Designing a nanobody against a Lichenibacterium DUF5666 domain

The target is a DUF5666 domain-containing protein from Lichenibacterium, and the sequence may represent just one domain of it. The site consists mostly of strands and loops, with a little helix, and mixes charged and nonpolar side chains.

Target sequence: MSDTVTLSGTVADVFAHRFTLKGEGGTVLADLGPKGAERIRLAPGDVVTVTGDAKPSEIKVRTVLRAGETVEVPQGPKPHGKPHGRPGDRSEAA

Starting nanobody (116 residues): QVQLQESGGGLVQAGGSLRLSCVASGRISSTDPWVWFRQAPGKERKFVAAIHRERTAYAESVKGRFTISRDNAKNTVHLQMNSLKPEDTAVYYCHSFPEDTDEEYWGKGTQVTVSS

Co-folded model of the target and the binder:
């Protein structure tokens, strides 16, 4: 039914665009994605609340609340820097 | 086309030791993190240990007994498992992922069985 979870805890370790979050229920792996990791730089010891989608091995983070500020993680958008940046199905002849 | 292959699993008596290895047979960056997970029969897959650059992390249930290490020259990660307990019995999976994409790679797993 609901896929969204909210977890609070302390950042234990940071791995590229992922981090471990130590909370009441144990340690879980969370994923900010490459763009999310550039928007917020988490460090060990940070106390955060994350919301996101629970997957079998990790949480795909949607938001991070730290020190009263909420940062939204961009959903993995398609690359927009390419010349034709979208599927070429409905474009007429290019 | 990165493929991860675990080895070193097997049957061991409680109190014994095993050393797992995971080798990548494709392009993998020296800065990509490596993670070990394990899955006991009928249970969810759980985090065991991770290494990224020089930093390591461990699940509480294995701290002090397991050590993760990395050989960047050989694209290999190891998990030294000491003082093994029956509750460590599980299939152990190796996992890695690039820093700049959402791609991820998984091994097929290696069985570890700890008998009393």
């Amino acid at each position: 039914m609901s896929d969204t979870v909210t977890l609070s805890g302390t950042v234990a370790d940071v791995f590229a665009h992922r981090f471990t979050l130590k909370g009441e229920g144990g340690t879980v792996l969370a994923d900010l994605g490459p763009k999310g990791a550039e928007r917020i730089r988490l460090a060990p010891g940070d106390v955060v609340t994350v919301t996101g989608d629970a997957k079998p091995s990790e949480i795909k983070v949607r938001t991070v609340l730290r020190a009263g500020e909420t940062v939204e993680v961009p959903q993995g958008p398609k690359p927009h820097g390419k010349p034709h940046g979208r599927p070429g199905d409905r474009s007429e002849a290019a | 086309q990165v493929q991860l292959q675990e080895s070193g699993g097997g049957l061991v008596q409680a109190g014994g030791s095993l050393r797992l290895s995971c080798v990548a047979s494709g392009r993998i960056s020296s800065t990509d993190p490596w993670v070990w997970f394990r899955q006991a029969p009928g249970k969810e897959r759980k985090f065991v240990a991770a290494i990224h650059r020089e930093r390591t992390a461990y699940a509480e249930s294995v701290k002090g007994r397991f050590t993760i290490s990395r050989d960047n020259a050989k694209n290999t990660v190891h998990l030294q498992m000491n003082s093994l307990k029956p509750e460590d019995t599980a299939v152990y999976y190796c996992h890695s992922f690039p820093e700049d994409t959402d791609e991820e790679y998984w091994g097929k797993g290696t069985q570890v069985t700890v008998s009393s």

All structures and binding effects here come from computation, not measurement. Residues are numbered sequentially along each chain, not by an antibody scheme. Mutations are always in the binder, and each design is compared with the best so far, called the reference. The first reference is the starting nanobody, which has no reliably predicted binding mode.

Design 1. As far as predicted binding goes, A50S in CDR2 with D100L in CDR3 is neutral. Adding a small hydroxyl and exchanging an acid for a hydrophobic side chain still leaves the binder without a defined position on the target. Neither mutation is kept.

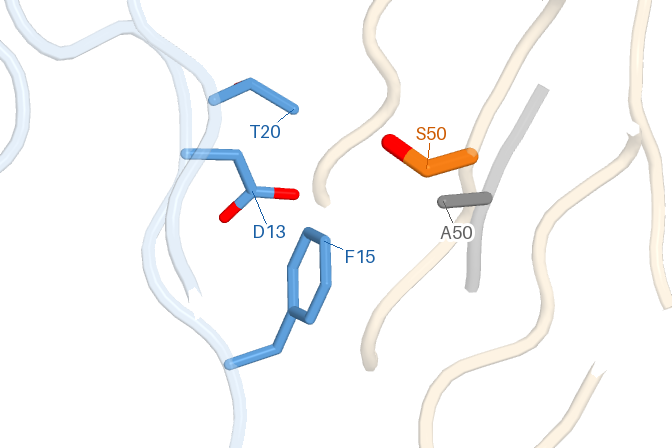
A50S near target Asp13, Phe15 and Thr20, with the old side chain gray, the new one orange and target residues blue, as in all close-ups. Only one of the repeated predictions is pictured each time, with dashes for its possible hydrogen bonds; the text follows the consensus of the predictions, so the two can differ.

Design 2. Upon P33I in CDR1 and D100Y in CDR3, the complex is predicted to form more readily. A binding mode emerges in which binder Ile33 lies against target Phe15, a natural pairing of branched hydrocarbon and aromatic ring. Binder Tyr100 makes no consistent contact, yet its contribution cannot be separated from that of the isoleucine. This becomes the reference.

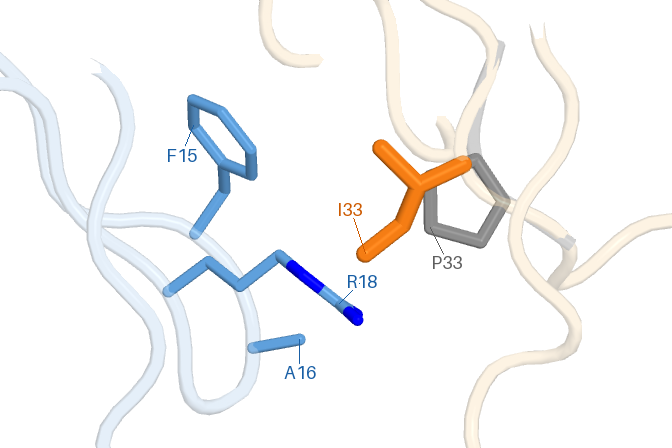
P33I with target Phe15, Ala16 and Arg18, the old binder superimposed on the new pose.

Design 3. With Y100R and E104L, both in CDR3, the modelled binder appears to bind about as tightly. Neither tyrosine nor arginine at binder position 100 engages the target steadily. Binder Glu104 hydrogen-bonds to target Ser57 but sits close to the like-charged target Glu58; leucine gives up both the bond and the repulsion, which may cancel. Binder His95 gains a hydrogen bond to that serine as binder Trp106 loses contact with it. The reference stays.

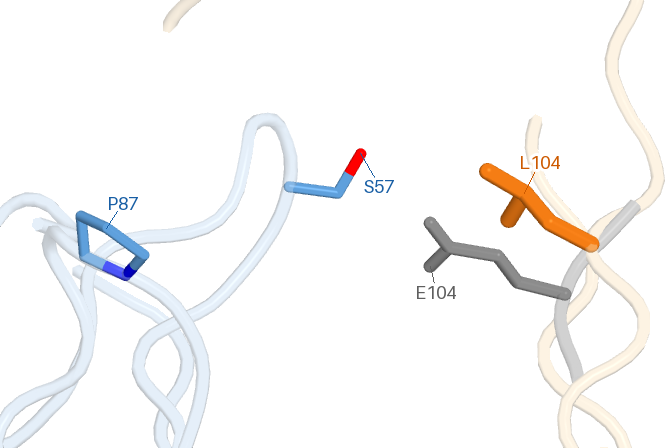
E104L with target Ser57 and Pro87.

Design 4. The variant with I33D in CDR1 and D102L in CDR3 is predicted to bind less tightly than the reference. Leucine removes the acid of binder Asp102 from the vicinity of target Asp31, which ought to help, but the binding mode becomes uncertain. Plausibly, a carboxylate is a poor replacement for binder Ile33 against target Phe15, although either mutation could be responsible. Both are dropped.

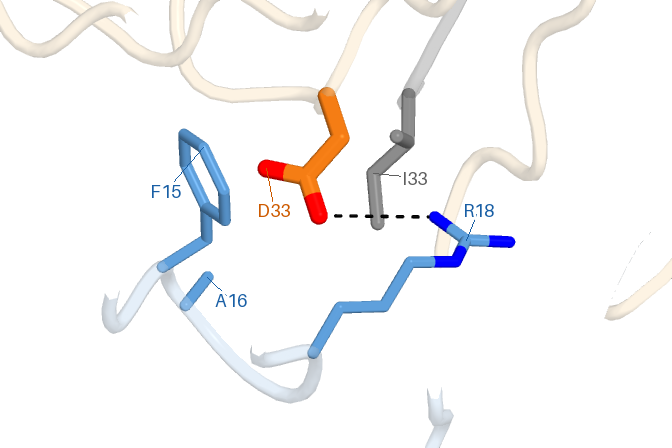
I33D with target Phe15, Ala16 and Arg18.

Design 5. F97L and E99Y, both in CDR3, are expected to improve binding. Binder Phe97 rests on target Arg18 and Leu29, whereas the leucine contacts target Arg18 and Glu58. Binder Tyr99 keeps the backbone hydrogen bond that glutamate makes to target His17 and adds packing against target Ala16, His17 and Pro34. The broad ring probably covers this patch better than a flexible acid does. Both mutations enter the reference.

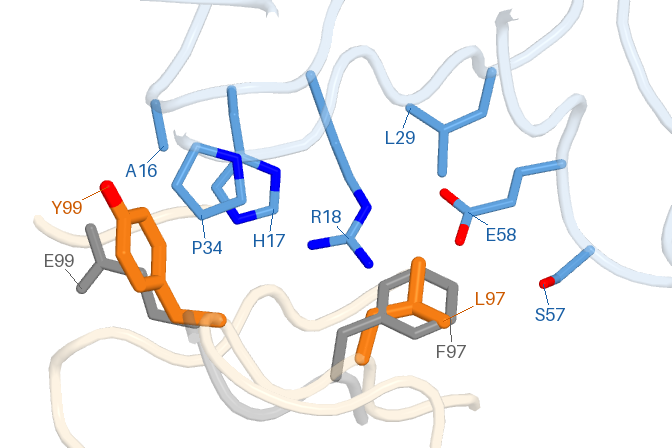
F97L and E99Y with target Ala16, His17, Arg18, Leu29, Pro34 and Glu58.

Design 6. For predicted binding, A57N with A59P in CDR2 is strongly detrimental. Binder Ala57 fits against target Asp13 and Phe15, while binder Ala59 only grazes target Thr27. The variant has no dependable placement. Asparagine may be too large and polar for the first spot, or proline may distort the backbone at the second. The reference is unchanged.

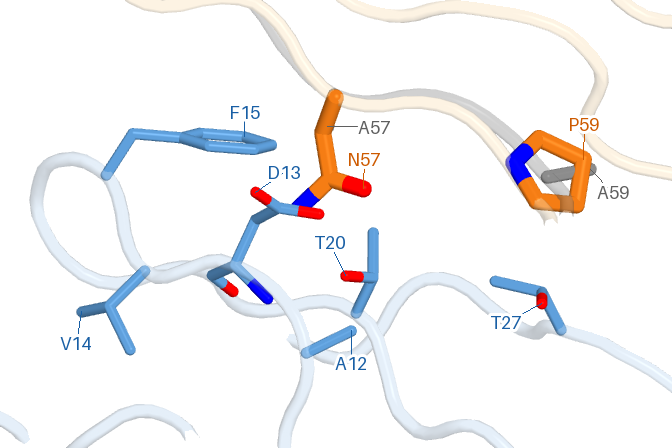
A57N and A59P on the earlier pose, with target Asp13, Phe15 and Thr27.

Design 7. Upon A50D, H52Y and A59S, all in CDR2, the modelled complex forms far less readily. In the reference, binder His52 leans on target Phe15, Ala50 brushes the same ring, and Ala59 just reaches target Thr27. No clear binding mode survives. Adding charge and bulk beside the phenylalanine is a likely cause, though the serine cannot be excluded. None is kept.

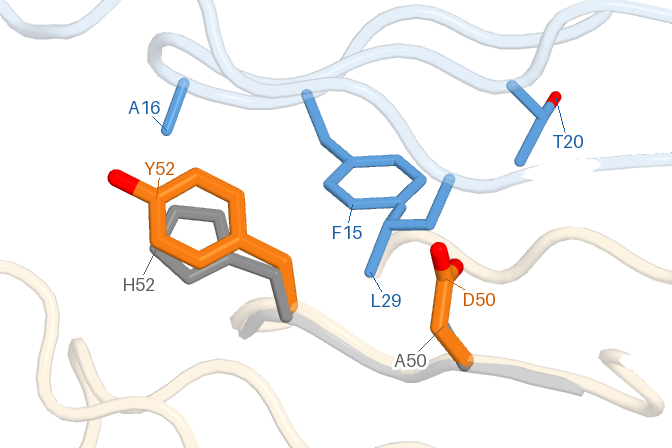
H52Y and A50D on the earlier pose, with target Phe15, Ala16, Thr20 and Leu29.

Design 8. With I33P in CDR1, R55K in CDR2 and P98D in CDR3, the binder appears to bind more tightly in the prediction. The restored binder Pro33 covers target Phe15 and Arg18 just as isoleucine does, so isoleucine is not required there. Binder Lys55 stays on target Phe15 but lacks the arginine's hydrogen bond to the target Val14 backbone, and binder Asp98 gives up the proline's slight touch on target Arg18.

Elsewhere, binder His52 moves from target Phe15 to Ala16, binder Leu97 leaves target Arg18, and binder Tyr99 loses its backbone bond to target His17. These contacts do not explain the gain. All three mutations are carried forward.

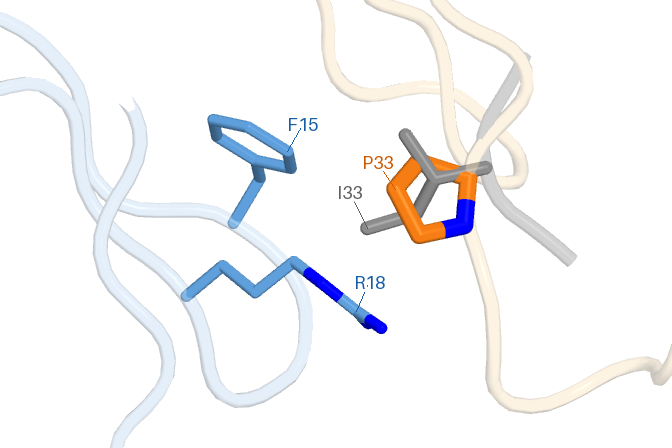
I33P with target Phe15 and Arg18.

Design 9. The variant with A59L in CDR2 and E104Y in CDR3 should, by prediction, bind much more tightly than the reference. Binder Leu59 has only the marginal contact with target Thr27 that alanine has. Binder Tyr104, however, trades the glutamate's hydrogen bond to target Ser57 for packing along target Lys55, Pro56 and Glu58, plus a hydrogen bond to that Glu58. A neutral ring bearing a donor suits this stretch, making tyrosine the likelier contributor, though it is not tested alone.

Binder Tyr58 also gains a backbone hydrogen bond to target Asp13, while binder Phe47 and Trp106 lose contact with target Leu29 and Pro56, respectively. This is the new reference.

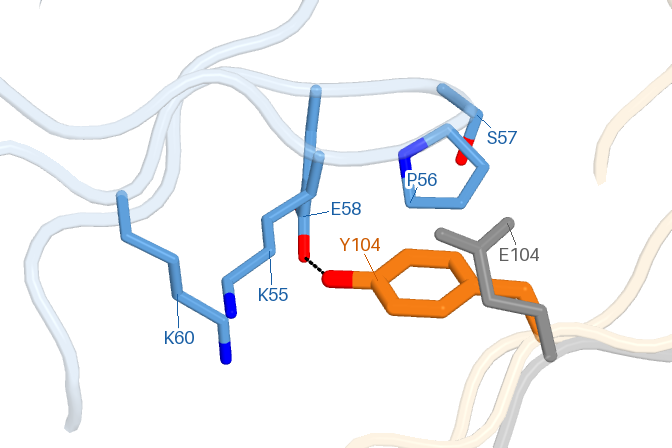
E104Y with target Lys55, Pro56, Ser57, Glu58 and Lys60.

Design 10. K55R in CDR2 and Y100D in CDR3 are expected to weaken binding greatly. Arginine lies on target Phe15 as the lysine does. Binder Tyr100 by now packs against target Lys78, and aspartate makes no lasting contact despite its complementary charge, suggesting that the ring's surface is what counts. CDR1 also loosens: Thr31 loses its backbone bond to target His17, Asp32 its salt bridge with target Arg18, and Pro33 its contact with target Phe15. Both mutations are discarded.

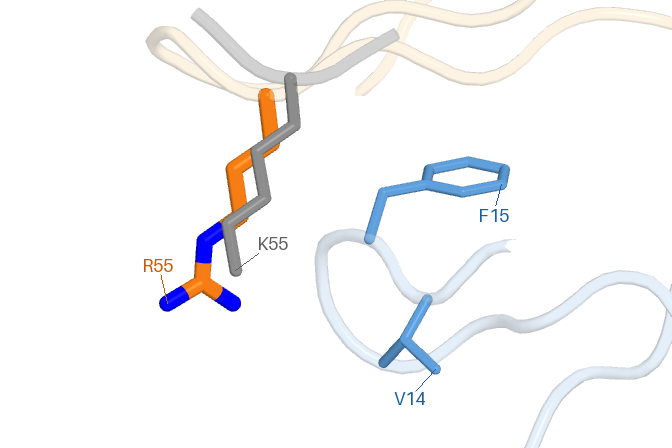
K55R with target Val14 and Phe15.

Design 11. In terms of computed binding, K55L in CDR2 with D102Q in CDR3 is highly detrimental. In the reference, binder Lys55 rests on target Phe15, and binder Asp102 forms a salt bridge with the target's own Lys55. The variant cannot be placed reliably. Neutral glutamine cannot preserve the ion pair, and branched leucine may fit the ring less well than a long, flexible chain. The reference stands.

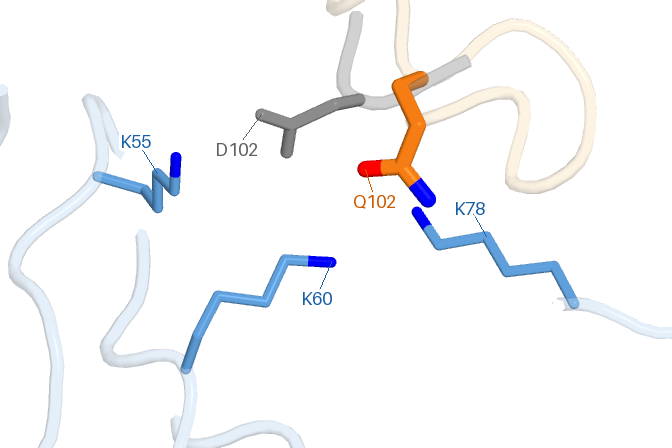
D102Q on the earlier pose, with target Lys55, Lys60 and Lys78.

Design 12. Upon T31I in CDR1 and D102N in CDR3, the complex is predicted to form much less readily, and its geometry becomes uncertain. Binder Thr31 bonds to target His17 through its backbone, which isoleucine could in principle also do. Asparagine keeps the shape of binder Asp102 but not the charge that pairs with target Lys55. That again points to the salt bridge, without ruling out an effect of isoleucine on the loop. Neither is retained.

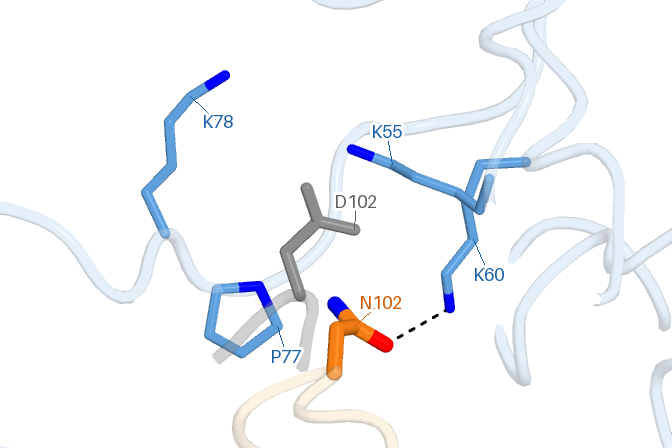
D102N with target Lys55, Lys60, Pro77 and Lys78.

Design 13. With Y99E and Y100D in CDR3, the modelled binder appears to bind far less tightly. Binder Tyr99 contacts target His17, Gly33, Pro34 and Lys78, with a backbone hydrogen bond to the lysine, against which binder Tyr100 also lies. After mutation the binder shifts: its Glu99 forms a salt bridge with target Arg18, and its Asp100 finds no steady partner. Binder His52 regains target Phe15, but binder Thr31 loses its bond to target His17, and binder Asp32 and Pro33 both leave target Arg18. The new ion pair seems poor compensation, and the reference stays.

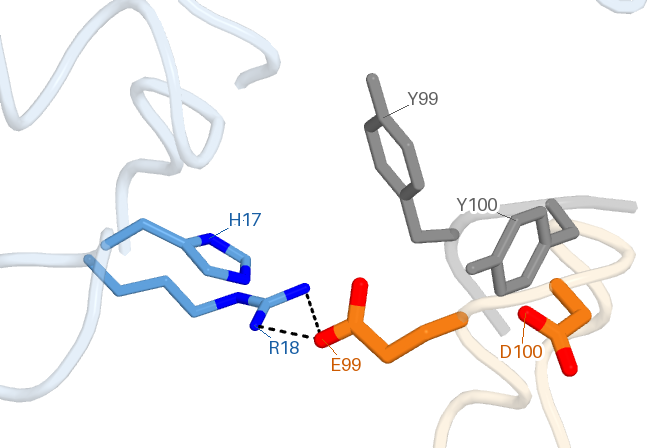
Y99E and Y100D with target His17 and Arg18, the old binder superimposed on the new pose.

Design 14. The variant with D32G in CDR1 and A50F in CDR2 is predicted to bind far more weakly than the reference. Glycine removes the carboxylate that pairs binder Asp32 with target Arg18, and phenylalanine puts a large ring where binder Ala50 already meets target Phe15. Either the lost charge or crowding could explain why no well-defined complex remains. Both are dropped.

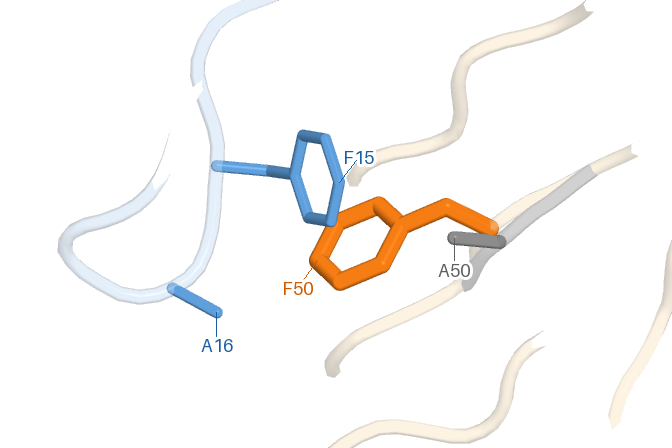
A50F on the earlier pose, with target Phe15 and Ala16.

Design 15. D32Y and P33L in CDR1 are expected to weaken binding substantially. Binder Tyr32 replaces the salt bridge to target Arg18 with no stable contact, and binder Leu33 touches target Phe15 and Leu29, where proline touches Phe15 and Arg18. The binder shifts, so that its His52, Lys55 and Glu60 gain contacts with target Phe15, the Val14 backbone and Lys22, respectively. It loses the backbone bonds from its Thr31 and Tyr58 to target His17 and Asp13, and the contact of its His52 with target Ala16. Releasing the target arginine probably unsettles the arrangement. The reference is kept.

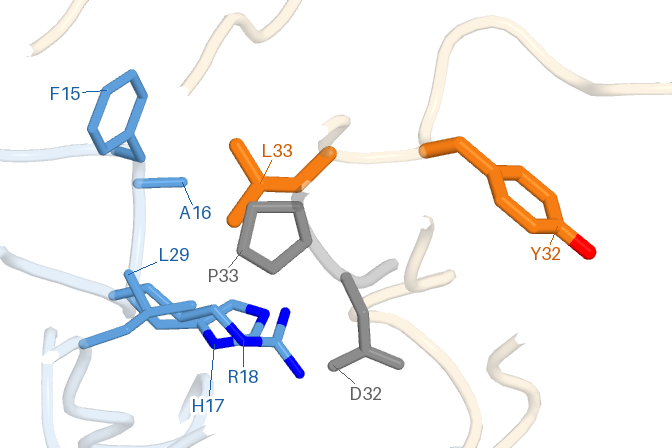
P33L and D32Y with target Phe15, Ala16, His17, Arg18 and Leu29.

Design 16. As far as predicted binding goes, Y99F with Y104F in CDR3 is severely detrimental. Both rings remain and only their hydroxyls go, yet the binding mode is no longer clear. Phenylalanine cannot reproduce a hydroxyl bond from binder Tyr104 to target Glu58, which offers one explanation. Binder Tyr99 bonds to target Lys78 through backbone, so any role for its hydroxyl is less obvious. Neither mutation is kept.

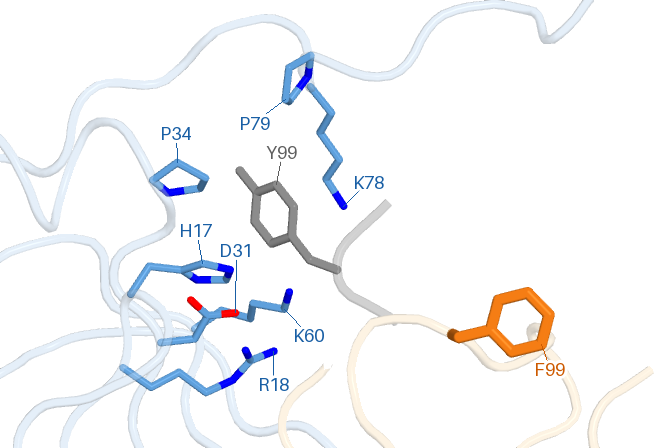
Y99F on the earlier pose, with target His17, Arg18, Asp31, Pro34 and Lys78.

The best overall is design 9, which differs from the start by R55K, A59L, F97L, P98D, E99Y, D100Y and E104Y. It has a confidently modelled interface and is predicted to bind far better than the starting nanobody.

Final sequence: QVQLQESGGGLVQAGGSLRLSCVASGRISSTDPWVWFRQAPGKERKFVAAIHREKTAYLESVKGRFTISRDNAKNTVHLQMNSLKPEDTAVYYCHSLDYYTDEYYWGKGTQVTVSS

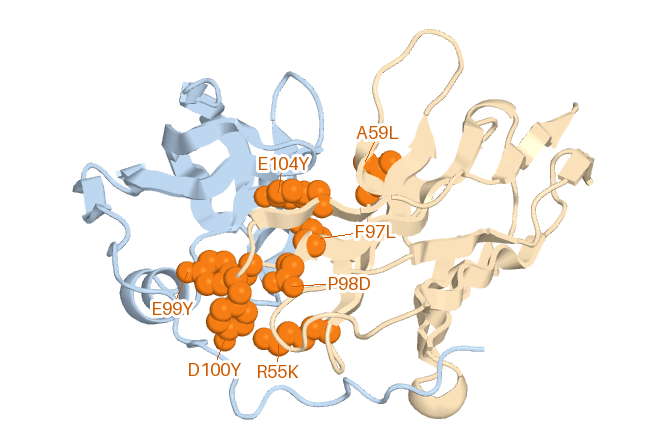
The final complex, with the target pale blue, the binder pale orange and side chains that differ from the start as orange spheres.

Since mutations always come in groups, preferences at individual positions are inferences. Around target Phe15, the predictions favor a close, largely nonpolar fit from binder Pro33, Ala50, Ala57 and the long chain of Lys55, with His52 on neighboring target Ala16. Added bulk or acidic side chains fare poorly here. Backbone hydrogen bonds from binder Thr31 and Tyr58 to target His17 and Asp13 flank this patch.

In CDR3, the predictions favor tyrosines: Tyr99 across target His17, Gly33, Pro34 and Lys78, Tyr100 against that lysine, and Tyr104 along target Lys55, Pro56 and Glu58. Binder Leu97 also meets target Glu58, binder Phe37, His95 and Trp106 surround target Ser57, and binder Phe47 rests on target Thr20.

Negative charge is favored where it has a defined partner, with binder Asp32 facing target Arg18 and binder Asp102 facing target Lys55. The predictions argue against neutralizing those two acids, putting acids in place of the CDR3 tyrosines, or removing the hydroxyls of binder Tyr99 and Tyr104 together.